Client: What is the target, and where does the binder sit?

Consultant: It is an anti-sigma factor antagonist from an Acidobacteriota bacterium. The site spans a helix, the loop after it and the neighbouring strands.

Client: Here is the target sequence: MARRHTRLTPKLRGNSVPLSLTACAVGSVTIIRCSGRIVTGAEADGLRRHVSTLLPDCRDIVLHLGSVAFIDSTGMGTLARLLTSARRCGGDVKLCNVTGEILKVLHITRLNTLFQIHESEEAAVSSFSQGMPGRRVARV

The starting binder is a nanobody, numbered sequentially along its chain: EVQLVESGGGLVQAGGSLGLSCSASGLIDDIRYVGWYRQAPGKQREFVARIFRTGFKIYADTVKGRFTISRDNAKNTVYLQMNSLKPEDTAVYYCSSKTYSRREYWGQGTLVTVSS

Backbone model:
Amino acid sequence: MARRHTRLTPKLRGNSVPLSLTACAVGSVTIIRCSGRIVTGAEADGLRRHVSTLLPDCRDIVLHLGSVAFIDSTGMGTLARLLTSARRCGGDVKLCNVTGEILKVLHITRLNTLFQIHESEEAAVSSFSQGMPGRRVARV
Amino acid sequence: EVQLVESGGGLVQAGGSLGLSCSASGLIDDIRYVGWYRQAPGKQREFVARIFRTGFKIYADTVKGRFTISRDNAKNTVYLQMNSLKPEDTAVYYCSSKTYSRREYWGQGTLVTVSS
């Protein structure tokens, strides 16, 4: 009679919602809509691999985080790494639709100081082409 | 060097479906991604869909949910399944590839006409 600790791992949430990535393009900007969790394991690795594959050609990237329920420290590190990679190619990674819980974590980790965070996809996309008419070198 | 040949274009009624194929040959191991673009008369060429060697897929927002890009590695062929077609989908569709050596290759194009 084996009765030792078959409930050590809570399997009630066995197949928790994985990270789902769907992508679209608007002009030169690639929008990645993230849904689920950005955590240690296949989720963070998948995000890193797929987004890194876009570089250097698709270097203007928006991550839509509106359906992201949770990001752990590995997920936050993954976002920072992707930002660095895109900027090395002359592009950027911008965030949009960040929920209050995720935004709080970005503030605590100070990642909010590294990313442009926009209210909407449209605002984020527009920010890649918001250059003002004429020359504005010294003021920007 | 990479060669791309499209096929599958034609006339289809609105609401219908059509499948396009893009066969790749040559230095296909150097291909990083294959994509579909389209150009309607008098308009600029626009992106439709792209599939990377990793399997990652990107769609233009105007076709998402209606079009599906896929790949058969055994045949070195990329497919574009187009469902729920609209007259505004009428265009010449081009297959394009980008290589790790940063070269870009294009097919000849295949005409898709969607009648109302």
């Amino acid at each position: 009679m084996a009765r030792r600790h078959t409930r050590l791992t809570p399997k009630l949430r066995g197949n928790s919602v994985p990270l789902s990535l769907t992508a679209c393009a608007v002009g030169s900007v690639t929008i990645i809509r993230c849904s689920g969790r950005i955590v240690t394991g296949a989720e963070a690795d998948g995000l890193r691999r797929h987004v890194s594959t876009l570089l250097p050609d698709c270097r203007d990237i928006v991550l839509h985080l509106g359906s992201v329920a949770f990001i752990d420290s590995t997920g936050m590190g993954t976002l920072a790494r992707l930002l660095t990679s895109a900027r090395r190619c002359g592009g950027d990674v911008k965030l949009c639709n960040v929920t209050g819980e995720i935004l709080k974590v970005l503030h605590i980790t100070r990642l909010n100081t590294l990313f442009q965070i926009h209210e909407s996809e449209e605002a984020a996309v527009s920010s890649f082409s918001q250059g003002m008419p004429g020359r504005r070198v010294a003021r920007v | 060097e990479v060669q791309l040949v499209e096929s599958g274009g034609g006339l289809v009624q609105a609401g219908g479906s059509l499948g396009l194929s893009c066969s790749a040959s040559g230095l296909i191991d150097d291909i990083r991604y294959v994509g579909w673009y389209r150009q309607a008369p008098g308009k600029q060429r626009e992106f439709v869909a792209r599939i990377f060697r990793t399997g990652f897929k990107i769609y233009a927002d105007t076709v998402k949910g209606r079009f599906t890009i896929s790949r058969d590695n055994a045949k070195n062929t990329v497919y574009l399944q187009m469902n729920s077609l609209k007259p505004e989908d009428t265009a010449v569709y081009y297959c394009s590839s980008k290589t790790y050596s940063r070269r870009e290759y294009w097919g000849q194009g295949t005409l898709v006409t969607v009648s109302s």

How do they meet?

Consultant: All structures and binding effects here are computed, so treat them as plausible estimates rather than measurements. In the binder's CDR2, F52, F56 and I58 cover a largely nonpolar patch around target A23 and L54, while Y59 pairs its backbone with the target strand. Binder R32 and K98 form salt bridges with target D57, and binder D61 forms one with target R33.

Client: What does the substitution D30S do?

Consultant: It is predicted to be harmless, leaving things about level. Neither aspartate nor serine at this CDR1 position keeps contact with the target. The starting design remains the incumbent, the best so far and the basis for the next trial.

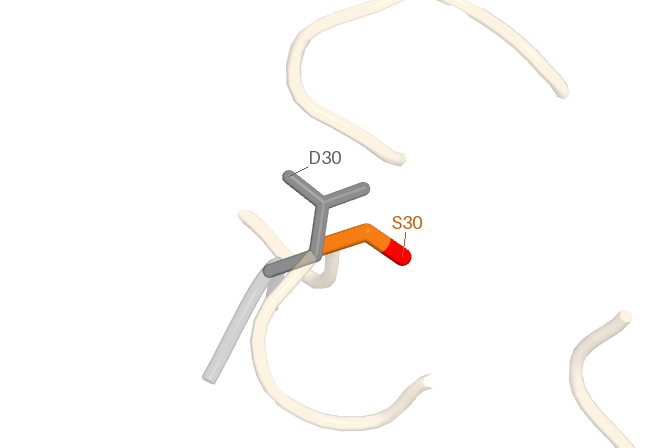
D30S has no target residue near enough to draw; close-ups show old side chains in gray, new ones in orange and target residues in blue. In every panel, a dashed line is a polar contact in that particular model; the text counts only contacts that most of the models share.

Client: And F52Y+F56Q?

Consultant: That pair is predicted to be very harmful. Binder F52 rests on target T53 and L54, and binder F56 on target A23, I32, H50 and L54. The variant has no reliable placement. Putting polar glutamine on that patch may be costly, but this trial cannot separate the substitutions.

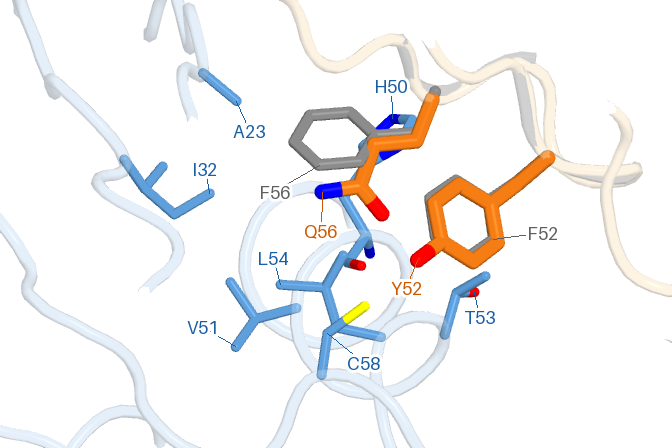
F52Y+F56Q is laid onto the earlier pose, with target A23, I32, H50, T53 and L54.

Client: What about R32K+K98E?

Consultant: The prediction is harmful. Both original residues pair with target D57, and the arginine also hydrogen-bonds to the backbone of target T53 and L55. The new arrangement is uncertain. Lysine may not reproduce those bonds, and glutamate could repel the aspartate.

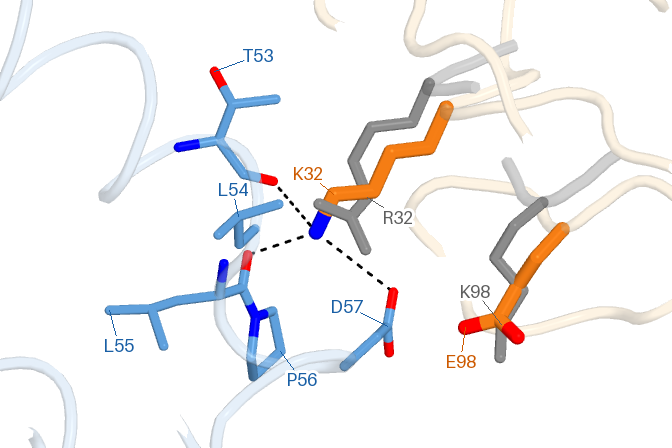
R32K+K98E is shown with target T53, L55 and D57.

Client: How does R32S+T54S fare?

Consultant: It comes out as strongly harmful in the predictions, with no dependable binding geometry. Binder T54 only grazes target R49, H50 and T53, so I suspect the greater cost is shortening binder R32, which reaches the target loop.

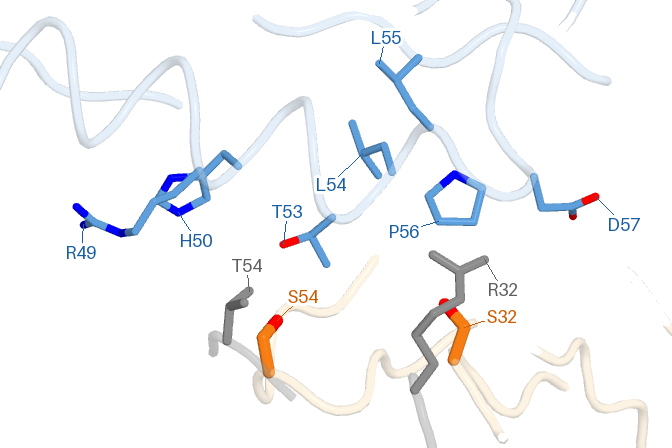
R32S+T54S appears beside target R49, H50, T53, L55 and D57.

Client: What happens with F56L+I58L?

Consultant: This is predicted to be helpful, and both substitutions enter the incumbent. Binder L56 keeps target H50 and L54, gives up A23 and I32, and adds T53. Binder L58 keeps target A23 and C24, trading T30 and L54 for A25. One leucine now covers the helix and the other the strand, which may fit better while keeping the surface nonpolar.

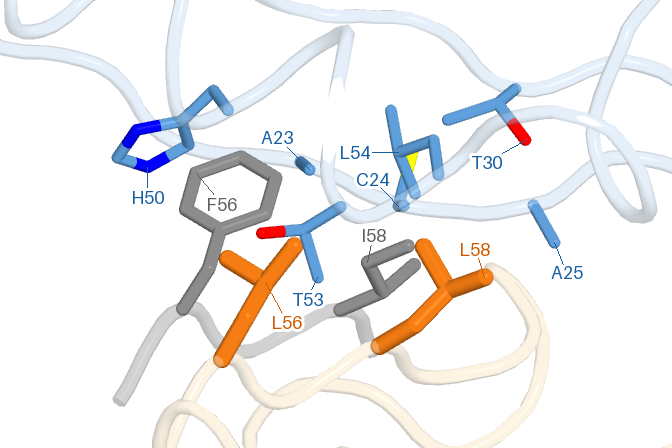
F56L+I58L is shown with target A23, C24, A25, H50, T53 and L54.

Client: From there, what of R32E+L56F?

Consultant: Expect it to be very harmful. The variant cannot be placed reliably. Glutamate reverses the charge facing target D57, a plausible source of repulsion. Phenylalanine replaces the leucine on the target helix and may contribute too.

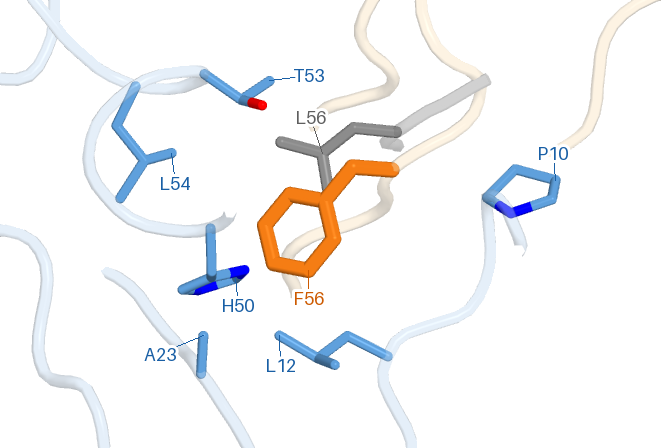
L56F, from R32E+L56F, is shown with target A23, H50, T53 and L54.

Client: And F52H+L56Y+Y59F?

Consultant: Together they are predicted to be severely harmful, leaving the binding geometry unresolved. Histidine and tyrosine bring polar groups to positions that lie against target L54, which may spoil the packing. Binder Y59 bonds to target A25 through its backbone, something phenylalanine could in principle preserve.

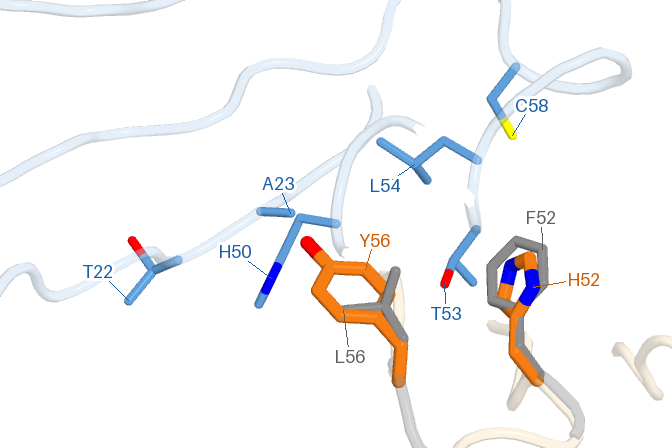
F52H and L56Y are overlaid on the earlier pose, near target A23, H50, T53 and L54.

Client: What does R32G+Y59I give?

Consultant: A strongly harmful prediction, without a trustworthy pose. Glycine removes the side chain that holds target D57 and the nearby backbone. Isoleucine might also disturb the pairing with target A25, so the blame cannot be assigned.

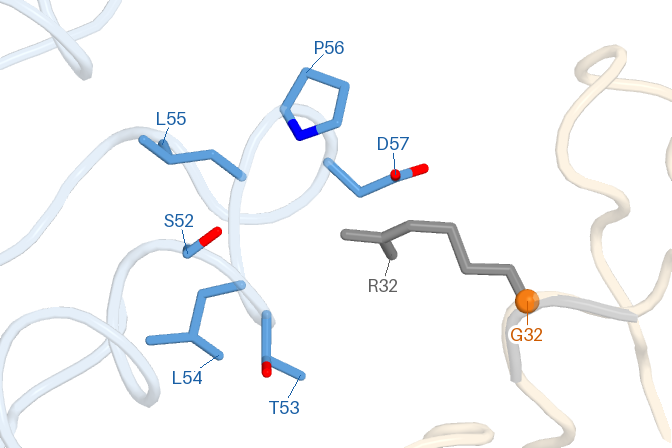
R32G is laid onto the earlier pose, beside target T53, L55 and D57.

Client: How about R32T+L56F?

Consultant: This too is predicted to be very harmful, and no clear placement emerges. Threonine is probably too short to reproduce arginine's bonds to the target loop. However, the leucine on the target helix again becomes phenylalanine, which confounds that reading.

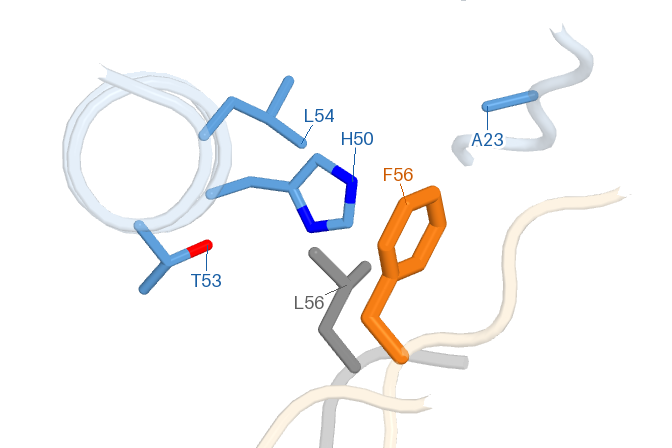
L56F, from R32T+L56F, appears with target A23, H50, T53 and L54.

Client: What comes of I28V+F52Y?

Consultant: The pair is predicted to be helpful and joins the incumbent. Binder position 28 has no lasting target contact before or after, and binder Y52 lies on target T53 and L54 just as phenylalanine does. The contacts do not explain the gain. Still, tyrosine fits here, which casts suspicion on F56Q in the earlier pairing.

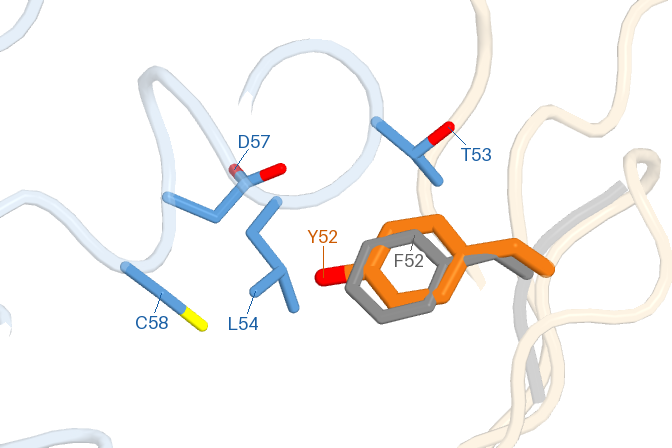
F52Y is shown with target T53, L54, D57 and C58.

Client: And R50Y+Y52F?

Consultant: That is modelled as very harmful. Binder R50 lightly touches target D57 and C58, whereas Y50 keeps no contact. Binder position 52 retains its partners. Elsewhere, binder Y33 gains a hydrogen bond to target D57, and binder L56 leaves target T53. Since phenylalanine serves in earlier incumbents, losing positive charge near that aspartate seems the likelier cause.

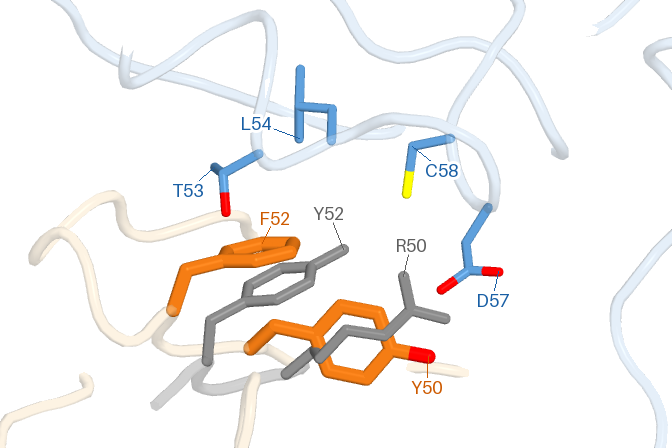
R50Y+Y52F appears with target T53, L54, D57 and C58.

Client: What about R32Q+R53D+K57P?

Consultant: The combination is predicted to be helpful, and all three carry forward. Binder Q32 keeps the hydrogen bond to the target T53 backbone but loses arginine's links to L55 and D57. Binder D53 and P57 newly brush target T53 and A23, respectively. Hydrogen bonds appear from binder T54 to target H50 and from binder Y100 to target T53, while binder L56 leaves target T53.

So the salt bridge from binder position 32 is dispensable in this setting. Glutamine may supply enough reach, and proline may stiffen CDR2, but no substitution earns the credit alone.

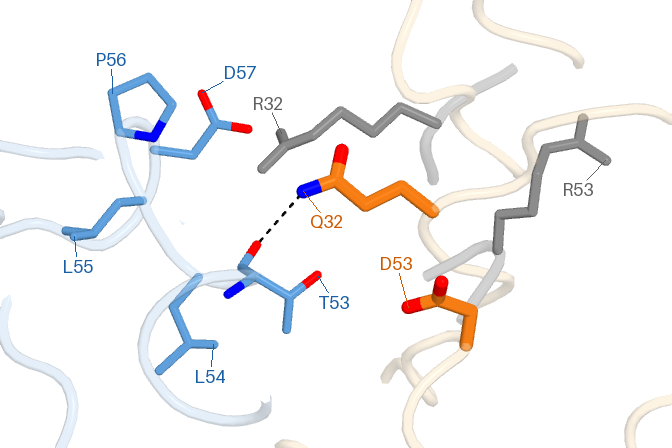
R32Q and R53D are shown with target T53, L55 and D57.

Client: What does G55Y do?

Consultant: By itself, it is predicted to be very harmful. Binder G55 just grazes target H50, and the variant has no settled pose. The CDR2 turn may need glycine's backbone freedom, or may lack room for a ring.

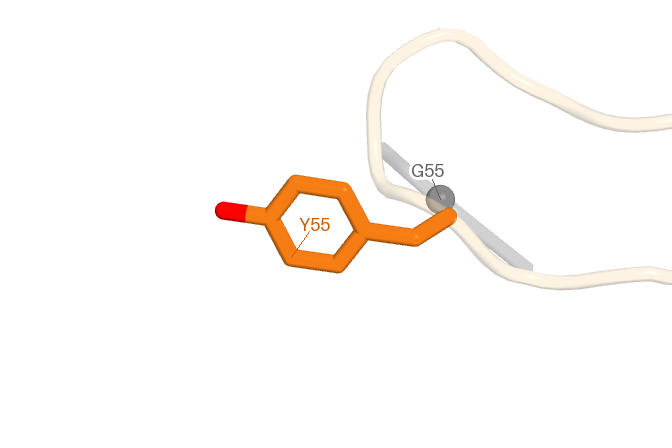
G55Y is overlaid on the earlier pose, with no target residue near enough to draw.

Client: And Y59H?

Consultant: Helpful, according to the prediction, so the incumbent takes histidine. Tyrosine pairs its backbone with target A23 and A25, while histidine keeps only the A25 pairing. These contacts leave the improvement unexplained.

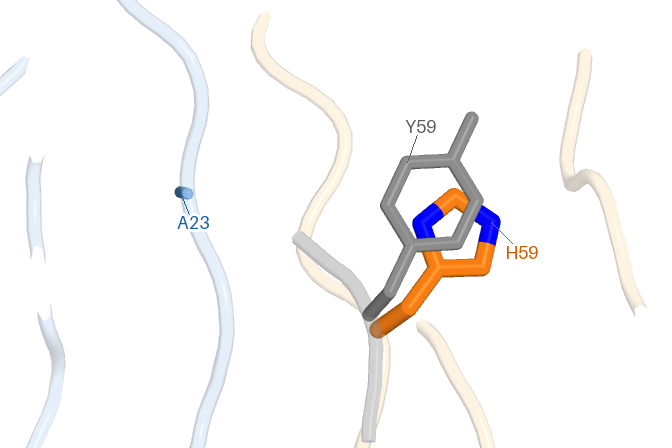
Y59H is shown beside target A23.

Client: How does Y52F+Y100K turn out?

Consultant: It is predicted to be helpful and becomes the incumbent. Binder F52 still covers target T53 and L54, while K100 in CDR3 loses tyrosine's hydrogen bond to target T53. Binder Q32 gains a bond to the target L55 backbone, and binder Y33 now rests against target D57 and hydrogen-bonds to it. The benefit may come from better seating on the target loop, though neither substitution is tested alone.

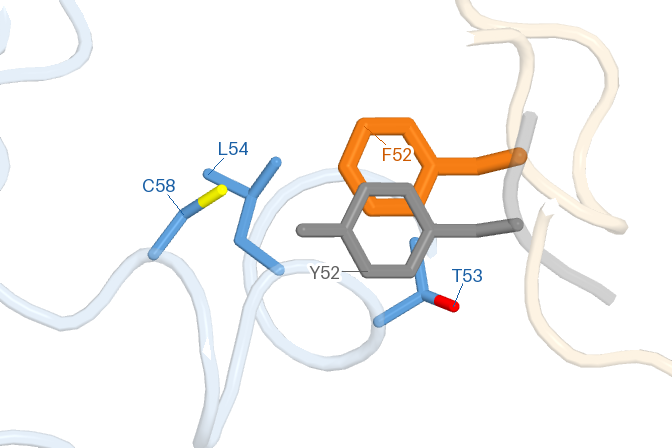
Y52F appears with target T53, L54 and C58.

Client: What of T54L+R102W?

Consultant: The predicted effect is severely harmful, with no credible placement. Binder T54 nestles against target R49, H50 and T53 and hydrogen-bonds to H50. Binder R102 lies on target P56 and forms a salt bridge with D57. The replacements remove a hydroxyl and a positive charge, and either loss could matter.

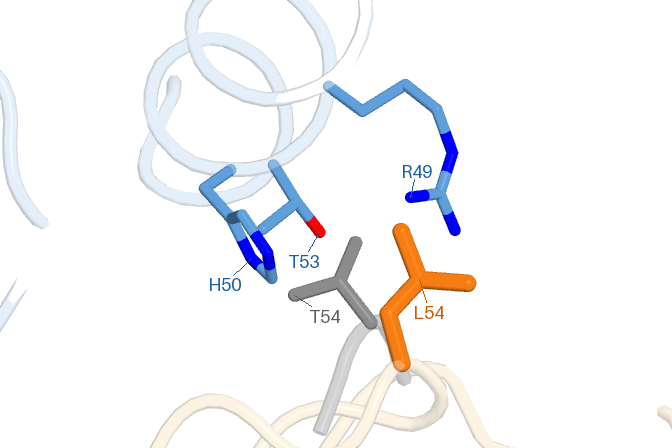
T54L is laid onto the earlier pose, with target R49, H50 and T53.

Client: And G26I+F52W?

Consultant: That pair is predicted to be very harmful. Binder W52 keeps the packing on target T53 and L54, adds C58 and bonds to the T53 backbone, yet binder T54 loses its hydrogen bond to target H50. The larger ring may shift CDR2. Binder position 26 has no lasting target contact either way, though replacing glycine could strain CDR1.

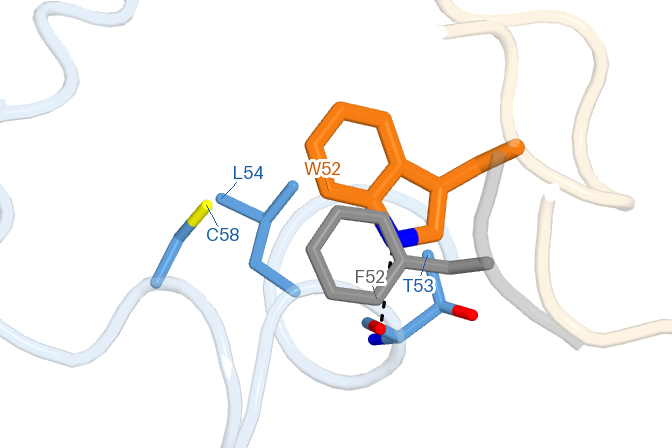
F52W is shown with target T53, L54 and C58.

Client: Which design is best overall?

Consultant: The incumbent from the Y52F+Y100K trial, which is predicted to be far better than the start and has a confidently modelled interface. It carries I28V+R32Q+R53D+F56L+K57P+I58L+Y59H+Y100K, with position 52 back at phenylalanine.

Its sequence is: EVQLVESGGGLVQAGGSLGLSCSASGLVDDIQYVGWYRQAPGKQREFVARIFDTGLPLHADTVKGRFTISRDNAKNTVYLQMNSLKPEDTAVYYCSSKTKSRREYWGQGTLVTVSS

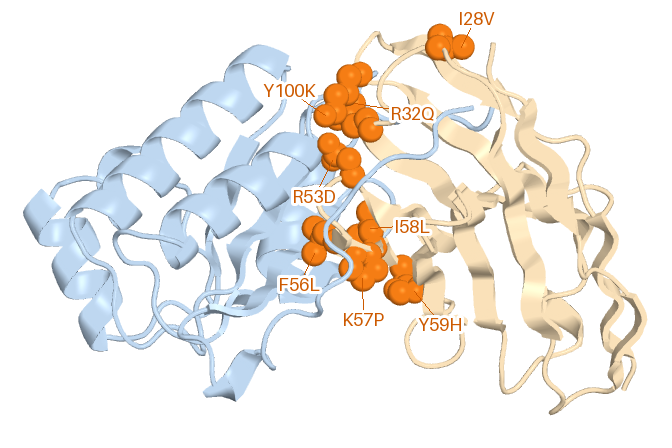
The whole final complex shows the target in pale blue, the binder in pale orange and side chains that differ from the start as orange spheres.

Client: So what does this target want from a binder?

Consultant: The predictions favor a nonpolar centre of moderate bulk: phenylalanine or tyrosine at binder position 52 against target T53 and L54, and leucines at binder 56 and 58 over target H50 and the A23 to A25 strand. Binder F47 also covers target A25, to which binder H59 and D61 pair their backbones.

Around that centre, they favor specific polar partners. Binder 32 suits a long hydrogen-bond donor, glutamine or arginine, that reaches the backbone of target T53 and L55. Short polar side chains at binder D53 and T54 bond to target T53 and H50, respectively. Target D57 is met by binder Y33 and the positive K98 and R102, and binder R50 appears worth keeping.

The predictions argue against replacing binder G55 with a bulky ring. More tentatively, since those substitutions come in combinations, they disfavor acids facing target D57, short side chains at binder 32, polar ones at 56, leucine at 54, and tryptophan at 52 or 102.